# A nanobody on a surface of acids and hydrocarbon

How does one binder serve both carboxylates, which want water or a polar partner, and hydrophobic side chains, which want cover? This site, on a phage-related protein from Cytophagales, sets acidic loops beside nonpolar strand and helix residues.

The target, possibly one domain of the protein: MAIFALQEIEEIKGKIKFFFLTIDGESQFEAFEAQIRTEGNLSSELVTVQVRMQEMAEMRNPMPQTKCRDLTPKNDPVKEYELKTKHLRVYLIHEEHRGRIVVLAGKKGTQPKDIKKFRKLKEAYLNSKQA

The starting nanobody: QVQLVESGGGLVQAGGSLRLSCAASGRTSSIHEVGWFRQAPGKERDIVAAILSGSGKTYYADSVKGRFTISRDNAKNTVYLQMNSLKPEDTAVYYCNAKLGLLILTDSYDSWGQGTQVTVSS

Predicted starting complex, target first:
């Protein structure tokens, strides 16, 4: 049984709190970050991801679609967002009374697979709270 | 603050092995990741390997995959880099660094120790 937890991202300052979803103590974003950094070729876009998260945390208005896409399925009360850089994608949910929860990140080229994994993790996290 | 001290460098023949150590002290509970970096003369400092403090999952640059192994001993607050099948192009000063924040920030990697020299002769 996977253990889900939230780890607040204190580096992101703003009106909306940000969290990493951890699964058995591991944030999927931290794992992705380490992968990207060791590969080297997209490391500068990790800084852009931080800027996008900071912009989201500070804004009351929607971000432009070039920076953020709403993925929320019809009639789903838990909002889904995709933060975008040129080559990277970050998948988040919004949980009422908490804020933005960073679930998964990936490269543009693996987007269909990543969205599928993101939704599986979203449902597993939400189901873990009902117990 | 976190203090990092590297050791274990030296001169070795091509094909040989070395084991580097990175001993951590201070606020070690704030460490999210430890990375090994290297810098050859006239080149930029490049990441070699990383280990996540929570899960212990490891990552490697393509140039060292299969030859280098990063590991940790939590009881000693020490991270190791086992370097096998060394090549002359592995010659560099090796540094370890601890990532203290959850996001990549330049100041998470701006505290570099003295480093340890690794020289691989042909």
């Amino acid at each position: 049984m996977a253990i889900f937890a939230l780890q607040e991202i204190e580096e992101i300052k703003g009106k909306i709190k940000f969290f990493f979803l951890t699964i058995d103590g591991e944030s999927q974003f931290e794992a992705f970050e380490a992968q990207i950094r060791t590969e080297g070729n997209l490391s500068s876009e990790l800084v852009t991801v931080q800027v996008r998260m900071q912009e989201m945390a500070e804004m009351r208005n929607p971000m432009p679609q070039t920076k953020c896409r709403d993925l929320t399925p019809k009639n789903d009360p838990v909002k889904e967002y995709e933060l975008k850089t040129k080559h990277l994608r970050v998948y988040l949910i919004h949980e009422e009374h908490r804020g933005r929860i960073v679930v998964l990140a990936g490269k543009k080229g693996t987007q269909p697979k990543d969205i599928k994994k993101f939704r599986k993790l979203k449902e597993a996290y939400l189901n873990s709270k009902q117990a | 603050q976190v203090q990092l001290v590297e050791s274990g460098g030296g001169l070795v023949q091509a094909g040989g092995s070395l084991r580097l150590s990175c001993a951590a002290s201070g606020r070690t509970s704030s460490i999210h990741e430890v990375g090994w970096f290297r810098q050859a003369p006239g080149k930029e400092r490049d990441i070699v390997a990383a280990i996540l403090s929570g899960s212990g999952k490891t990552y490697y640059a393509d140039s060292v995959k299969g030859r280098f192994t990063i590991s940790r001993d939590n009881a000693k607050n020490t991270v190791y880099l086992q370097m096998n099948s060394l090549k002359p192009e592995d010659t560099a000063v090796y540094y370890c660094n601890a990532k203290l924040g959850l996001l990549i920030l330049t100041d998470s990697y701006d505290s570099w120790g003295q480093g340890t020299q690794v020289t691989v002769s042909s």

Numbering runs sequentially along each chain, without an antibody scheme, and all mutations are in the binder. Every structure here is predicted, and changes in binding are judged by a model's interface score, with no laboratory measurement.

Initially, the binder's CDR3 lays Leu102, Leu103, Ile104 and Leu105 across the site, with Leu103 among target Ile9, Ile12, Phe20 and Phe29. CDR2 meets the helix around target Ala31. Binder Glu33 pairs with target Arg37, and binder Lys99 with the target's own Glu33. This design is the current lead until a variant surpasses it.

## CDR2 and CDR3

What happens with p.Leu52Pro + p.Ser55Gly + p.Ile104Val? The variant ranks far lower, and the model cannot place it reliably. In the lead, Leu52 and Ser55 touch target Ala31 and Glu26, while Ile104 rests on target Glu33, Arg37 and Leu46. Shrinking all three may remove packing, and proline and glycine may also disturb CDR2.

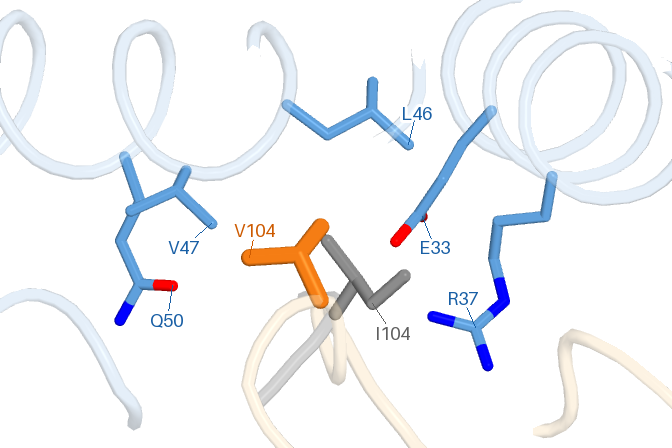
The p.Ile104Val site near target Glu33, Arg37 and Leu46, with the old side chain gray, the new one orange and target residues blue. Here and below, any dashes link polar atoms that lie close in one sampled model; the text follows the consensus of the predictions, so the two can differ.

How does p.Ser55Gly + p.Gly101Arg + p.Leu105Phe fare? It underperforms badly in silico, with no dependable pose. Gly101 originally grazes target Glu11, and Leu105 lies against target Gln50. Arginine might complement that acid, but added bulk in CDR3 or the loss of Ser55's side chain could outweigh any attraction.

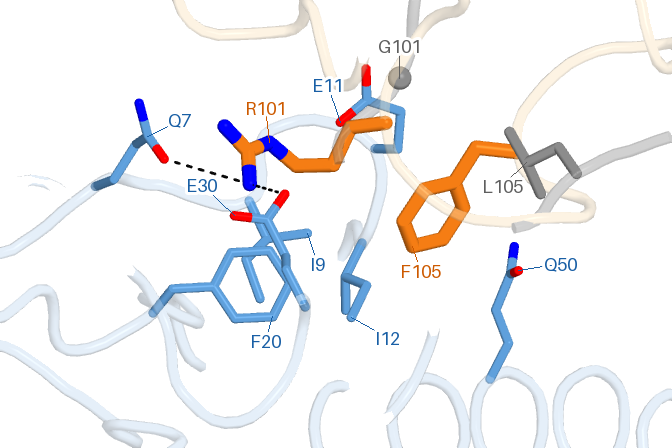
The p.Gly101Arg and p.Leu105Phe sites with target Glu11, Phe20 and Gln50.

And p.Tyr59Asp + p.Gly101Phe? This pair is far inferior by the score, and its placement is uncertain. The lead's Tyr59 covers target Ala31, Ala34, Gln35 and Thr38 and hydrogen-bonds to Ala31's backbone. A short, charged aspartate seems a poor cover, although phenylalanine at 101 may share the blame.

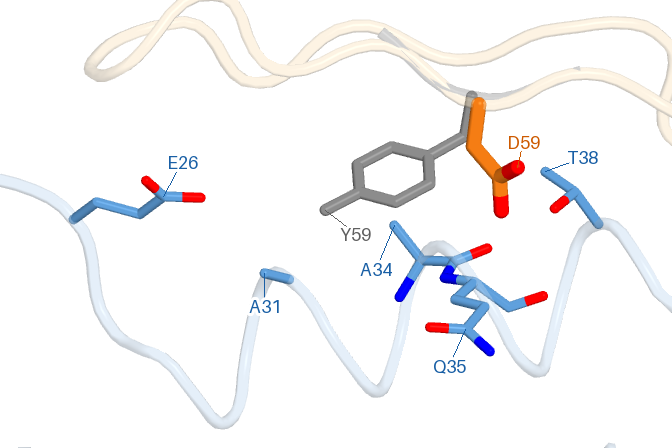
The p.Tyr59Asp site, with the variant laid onto the earlier pose, beside target Ala31, Ala34, Gln35 and Thr38.

## Along the target helix

What does p.Glu33Phe + p.Tyr59Met do? It ranks about level with the current lead, which stays. Phe33 gives up the salt bridge to target Arg37 and packs against target Glu33 and Ala34. Met59 loses target Ala31 but still covers the other three helix residues, and binder His32 gains a hydrogen bond to target Glu30. The new contacts may offset the lost ones.

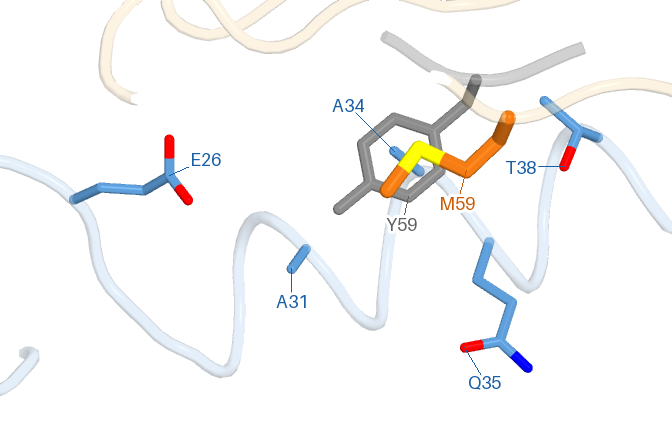
The p.Tyr59Met site with target Ala31, Ala34, Gln35 and Thr38.

Where does p.Glu33Ala + p.Leu52Gly + p.Tyr109Ser land? It ranks much lower, and no trustworthy complex emerges. Alanine cannot form the bridge to target Arg37, and glycine removes the side chain touching target Ala31; Tyr109 has no steady contact to lose. Since the previous variant tolerates losing that bridge, stripped packing is a plausible cause.

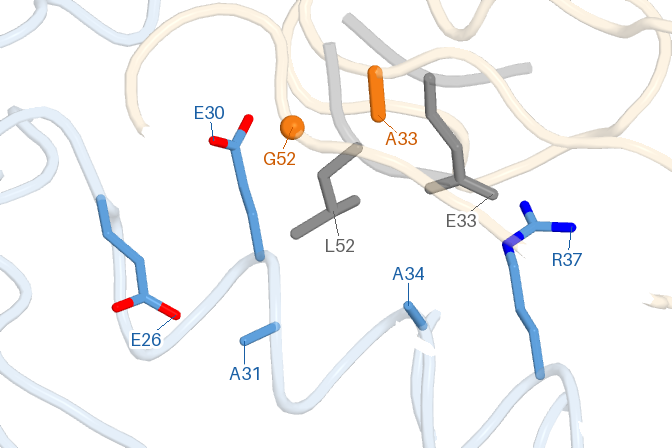
The p.Leu52Gly and p.Glu33Ala sites with target Ala31, Ala34 and Arg37.

## The CDR3 loop

How does the model judge p.Ile104Phe + p.Leu105Gln? The variant is markedly inferior, with an unresolved binding position. Besides packing, the lead's Ile104 makes backbone hydrogen bonds to target Glu33 and Gln50. A ring could displace that backbone, while glutamine makes the neighbouring contact with Gln50 more polar.

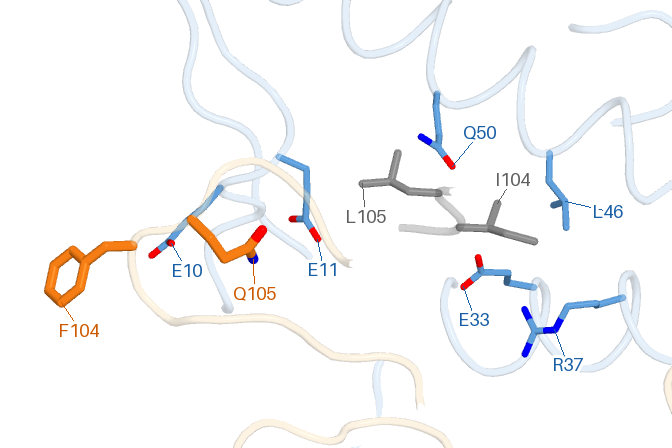
The p.Ile104Phe and p.Leu105Gln sites, laid onto the earlier pose, with target Glu33, Arg37, Leu46 and Gln50.

What about p.Lys99Leu + p.Leu102Glu + p.Leu105Glu? It underperforms heavily in silico and finds no reliable pose. The mutations remove the lysine paired with target Glu33 and put acids where leucines meet target Gln7, Phe20 and Gln50. Repulsion from an already acidic site and lost hydrophobic cover are both likely costs.

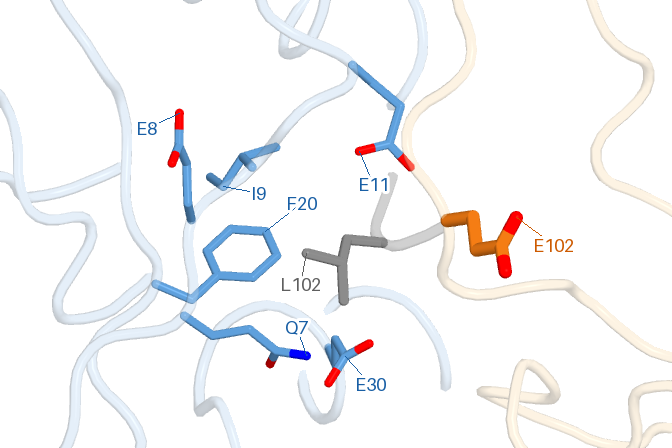
The p.Leu102Glu site, laid onto the earlier pose, with target Gln7, Glu11 and Phe20.

Does p.Tyr59Trp + p.Leu102Thr change the ranking? It ranks far below the current lead, again without a convincing placement. Tryptophan may sit awkwardly on the helix that Tyr59 covers, and threonine may be too short and polar to replace leucine against target Phe20. The two effects cannot be separated.

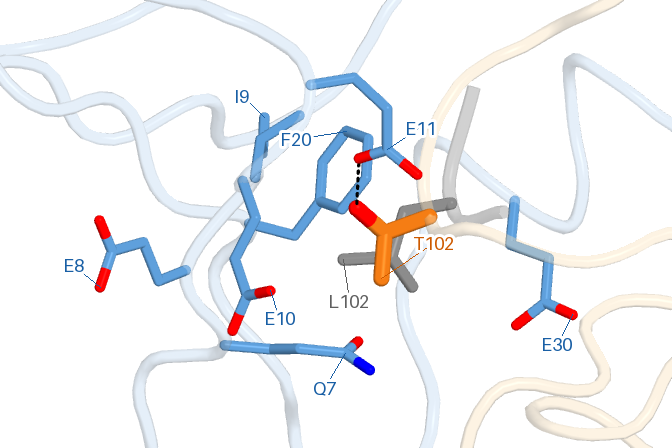
The p.Leu102Thr site with target Gln7, Ile9, Glu11 and Phe20.

What comes of p.Leu105Ile + p.Asp110Phe? It outperforms the starting design by a wide margin in silico and becomes the current lead. Ile105 keeps the packing against target Gln50 and adds a backbone hydrogen bond to it. Binder Leu103 gains a backbone bond to target Glu11 while slipping off Phe20 and Phe29. Position 110 has no steady contact before or after. Isoleucine's branching may reshape the loop, and removing an acid may ease repulsion, but neither mutation is tested alone.

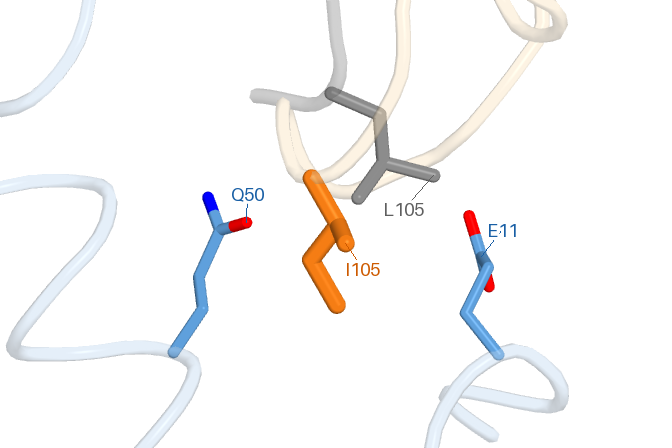
The p.Leu105Ile site with target Glu11 and Gln50.

## The acidic loops and their neighbours

On this background, how does p.Leu52Tyr + p.Tyr59Phe + p.Tyr109Arg do? It is far inferior by the score, and the model settles on no pose. In the lead, Leu52 meets target Ala31, Tyr59 covers the helix, and Tyr109 now touches target Glu11. Phenylalanine is a modest change, so crowding at 52 or the arginine seems more suspect.

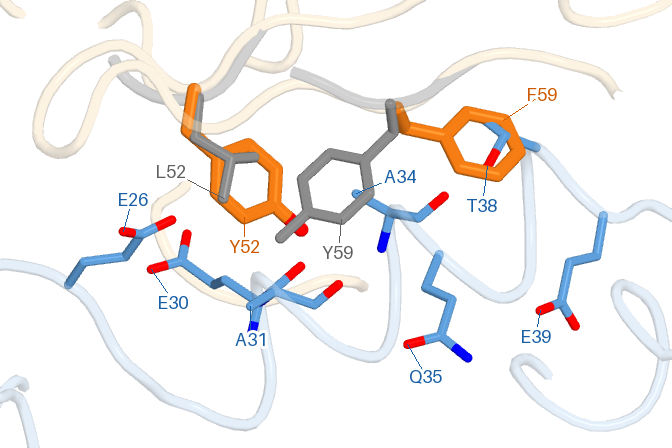
The p.Tyr59Phe and p.Leu52Tyr sites, laid onto the earlier pose, with target Ala31, Ala34, Gln35 and Thr38.

What follows from p.Gly54Arg + p.Tyr109Ser? The variant ranks higher and takes over as the current lead. Gly54 has no steady contact, whereas Arg54 hydrogen-bonds to the backbone of target Asp24 and packs against Gly25 and Glu26. Binder Ser55 trades packing on Glu26 for a backbone hydrogen bond, and Ser109 only brushes target Glu11. A hydrogen-bond donor reaching this loop probably helps, though the serine may contribute.

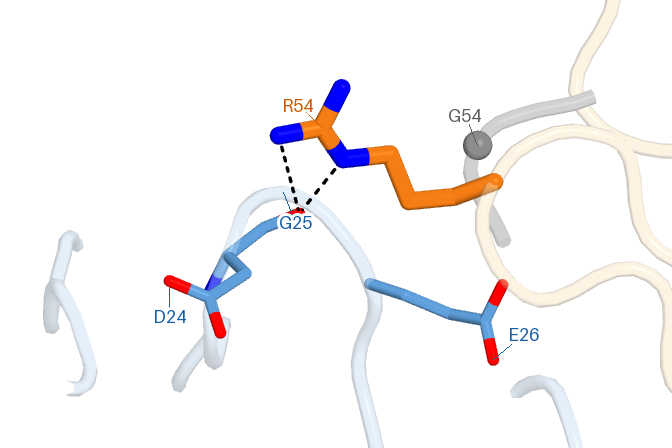
The p.Gly54Arg site with target Asp24, Gly25 and Glu26.

How does p.His32Phe + p.Leu102Trp compare? It underperforms sharply in silico. Phe32, like the histidine, hardly meets target Glu30. Trp102 keeps target Gln7 and Phe20 but exchanges Ile9 for Ser27 and Glu30, and binder Arg54 loses its hold on target Asp24 and Glu26. The large ring may shift the binder, trading a nonpolar partner for polar ones.

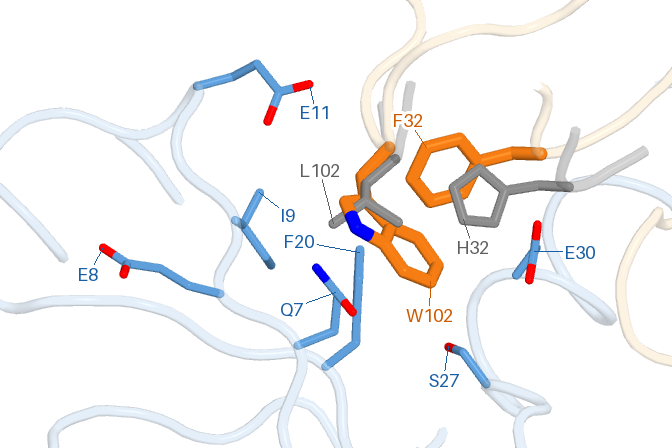
The p.Leu102Trp and p.His32Phe sites with target Gln7, Ile9, Phe20, Ser27 and Glu30.

And p.Tyr59Glu + p.Ile104Phe? This variant ranks much lower. Phe104 retains the isoleucine's packing partners and adds target Val47, but Glu59 loses target Ala31, and binder Arg54 again lets go of target Asp24 and Glu26. An acid on the helix face or a ring wedged into the interface could be responsible; reaching more residues need not mean fitting better.

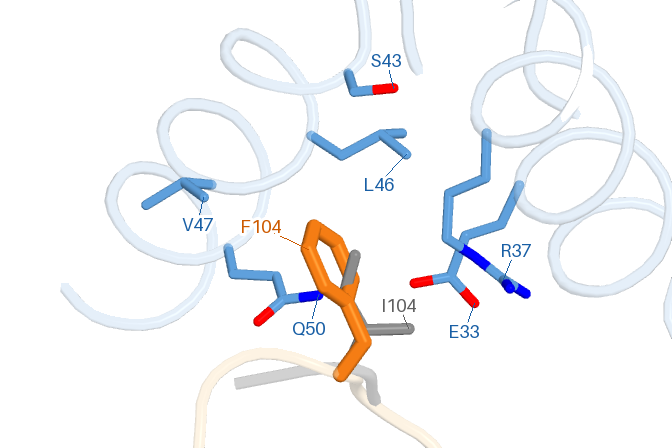
The p.Ile104Phe site with target Glu33, Arg37, Leu46 and Val47.

What is the result of p.His32Arg + p.Val34Met + p.Arg54His? It is superior by the score, and all three mutations enter the current lead. Where His32 only skims target Gln7 and Glu30, Arg32 forms a salt bridge with Glu30 and hydrogen-bonds to Gln7 and the backbone of Gly25. His54 also bonds to that Gly25 backbone, replacing Arg54's bond to Asp24. Position 34 makes no steady contact either way. Arginine's reach and charge offer the likeliest explanation, although no variant isolates it.

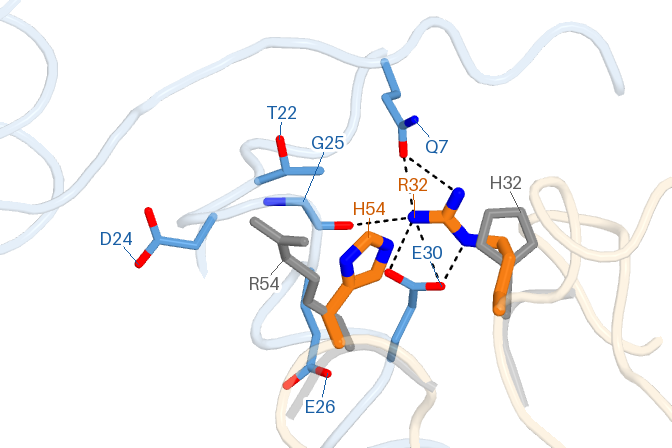
The p.Arg54His and p.His32Arg sites with target Gln7, Asp24, Gly25, Glu26 and Glu30.

## The helix face and hydrophobic patch

How does p.Ser55Asn + p.Tyr59Asn + p.Ile104Tyr perform? It ranks far lower. Asn55 still hydrogen-bonds to target Glu26 but loses the backbone bond. Asn59 abandons target Ala31 and Ala34, and Tyr104 leaves target Leu46 for Arg37. New polar contacts appear, including a bridge from binder Lys99 to target Glu30, yet apparently cannot repay the lost nonpolar packing.

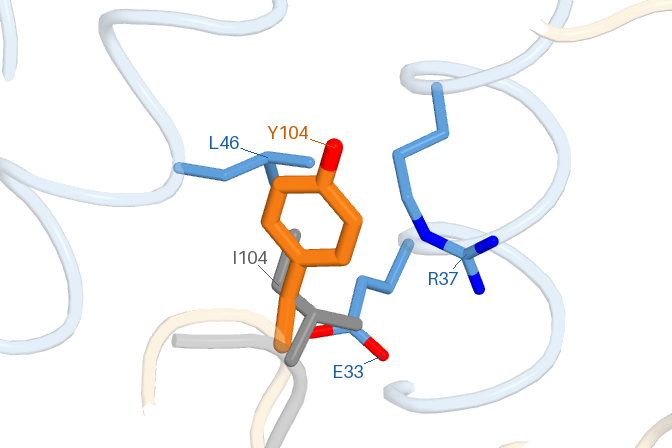
The p.Ile104Tyr site with target Glu33, Arg37 and Leu46.

What do we see with p.Tyr59Phe + p.Gly101Asn? The score is essentially unchanged, so the current lead remains. Phe59 covers the same four helix residues without the hydrogen bond to target Ala31, and Asn101, like glycine, merely grazes target Glu11. This suggests that Tyr59's packing matters more than its hydroxyl.

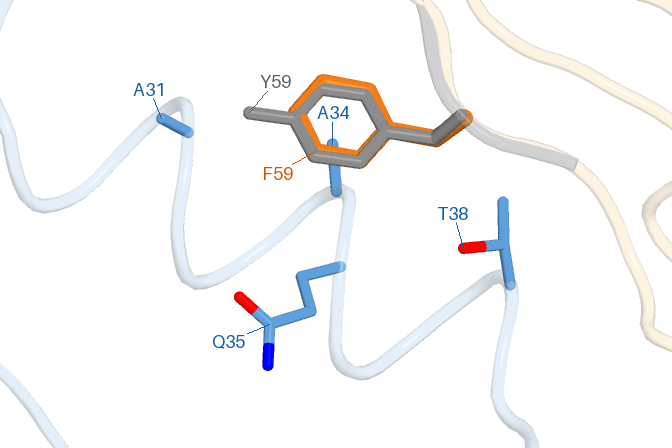
The p.Tyr59Phe site with target Ala31, Ala34, Gln35 and Thr38.

Where does p.Ser55Gln + p.Leu103Phe stand? It underperforms in silico. Gln55 keeps the backbone bond to target Glu26 but replaces serine's other hydrogen bond with packing. Phe103 adds target Phe29 and Met53 to the leucine's partners, while binder Leu102 loses target Ile9. The ring may nudge its neighbour aside, or the lost bond may be the cost.

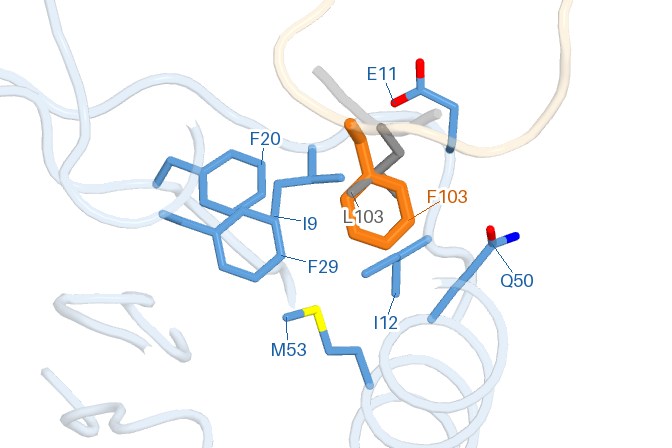
The p.Leu103Phe site with target Ile9, Ile12, Phe20, Phe29 and Met53.

What does the model make of p.Leu52Phe + p.Ile105Val + p.Ser109Lys? It is greatly inferior by the score. Phe52 keeps target Ala31 but moves from Glu26 toward Glu30 and Ala34, while binder Ser55 loses its backbone bond to Glu26. Val105 holds target Gln50 but no longer reaches Val47, and Lys109 scarcely meets target Glu11. Extra bulk at 52 and less at 105 may both spoil the fit.

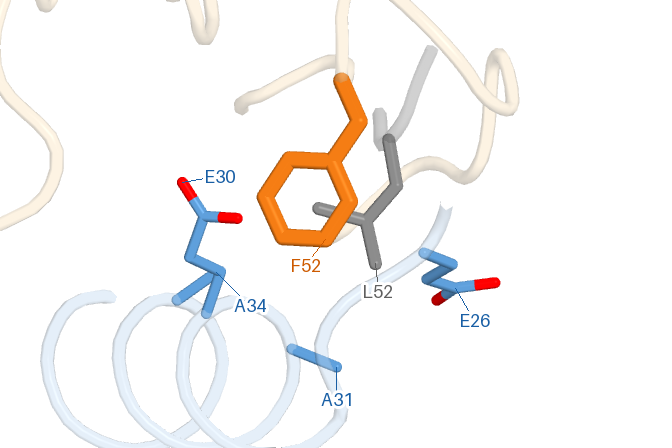
The p.Leu52Phe site with target Glu26, Glu30, Ala31 and Ala34.

## What this target wants

The best design carries p.His32Arg + p.Val34Met + p.Gly54His + p.Leu105Ile + p.Tyr109Ser + p.Asp110Phe. It ranks far above the start, with a confidently predicted interface.

Its sequence: QVQLVESGGGLVQAGGSLRLSCAASGRTSSIREMGWFRQAPGKERDIVAAILSHSGKTYYADSVKGRFTISRDNAKNTVYLQMNSLKPEDTAVYYCNAKLGLLIITDSSFSWGQGTQVTVSS

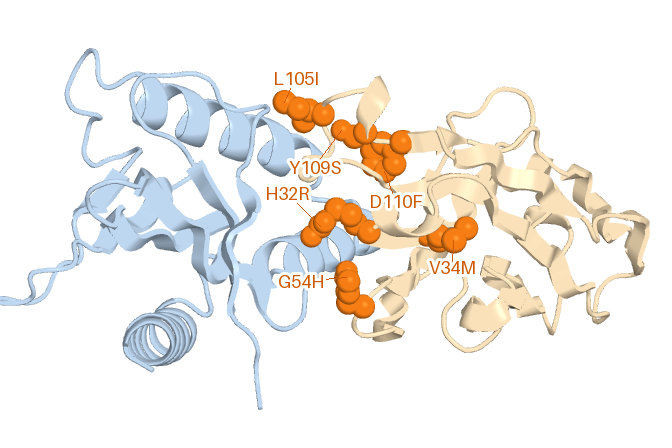
The whole final complex, with the target pale blue, the binder pale orange and side chains that differ from the start as orange spheres.

The predictions favor an aliphatic CDR3: Leu102 and Leu103 over target Ile9 and Phe20, Ile104 against target Leu46, and Ile105 against target Val47 and Gln50. On the helix, they favor leucine at binder position 52 and a nonpolar cover at 59, where tyrosine, phenylalanine and methionine all appear compatible.

Around that core, they favor hydrogen-bond donors and well-placed charges: binder Arg32 at target Glu30, histidine or arginine at 54 by target Gly25, and Ser55 at target Glu26. Binder Lys99 and Glu33 retain their salt bridges, though the latter appears replaceable.

Variants rank lower when they put aromatic rings at 102 through 105, acids or asparagine at 59, acids at 102 and 105, or any tested substitute at 52 or 104. Because the mutations always come in groups, these are tendencies in predicted binding. They point toward snug aliphatic packing in the centre, with polar partners for the acids around it.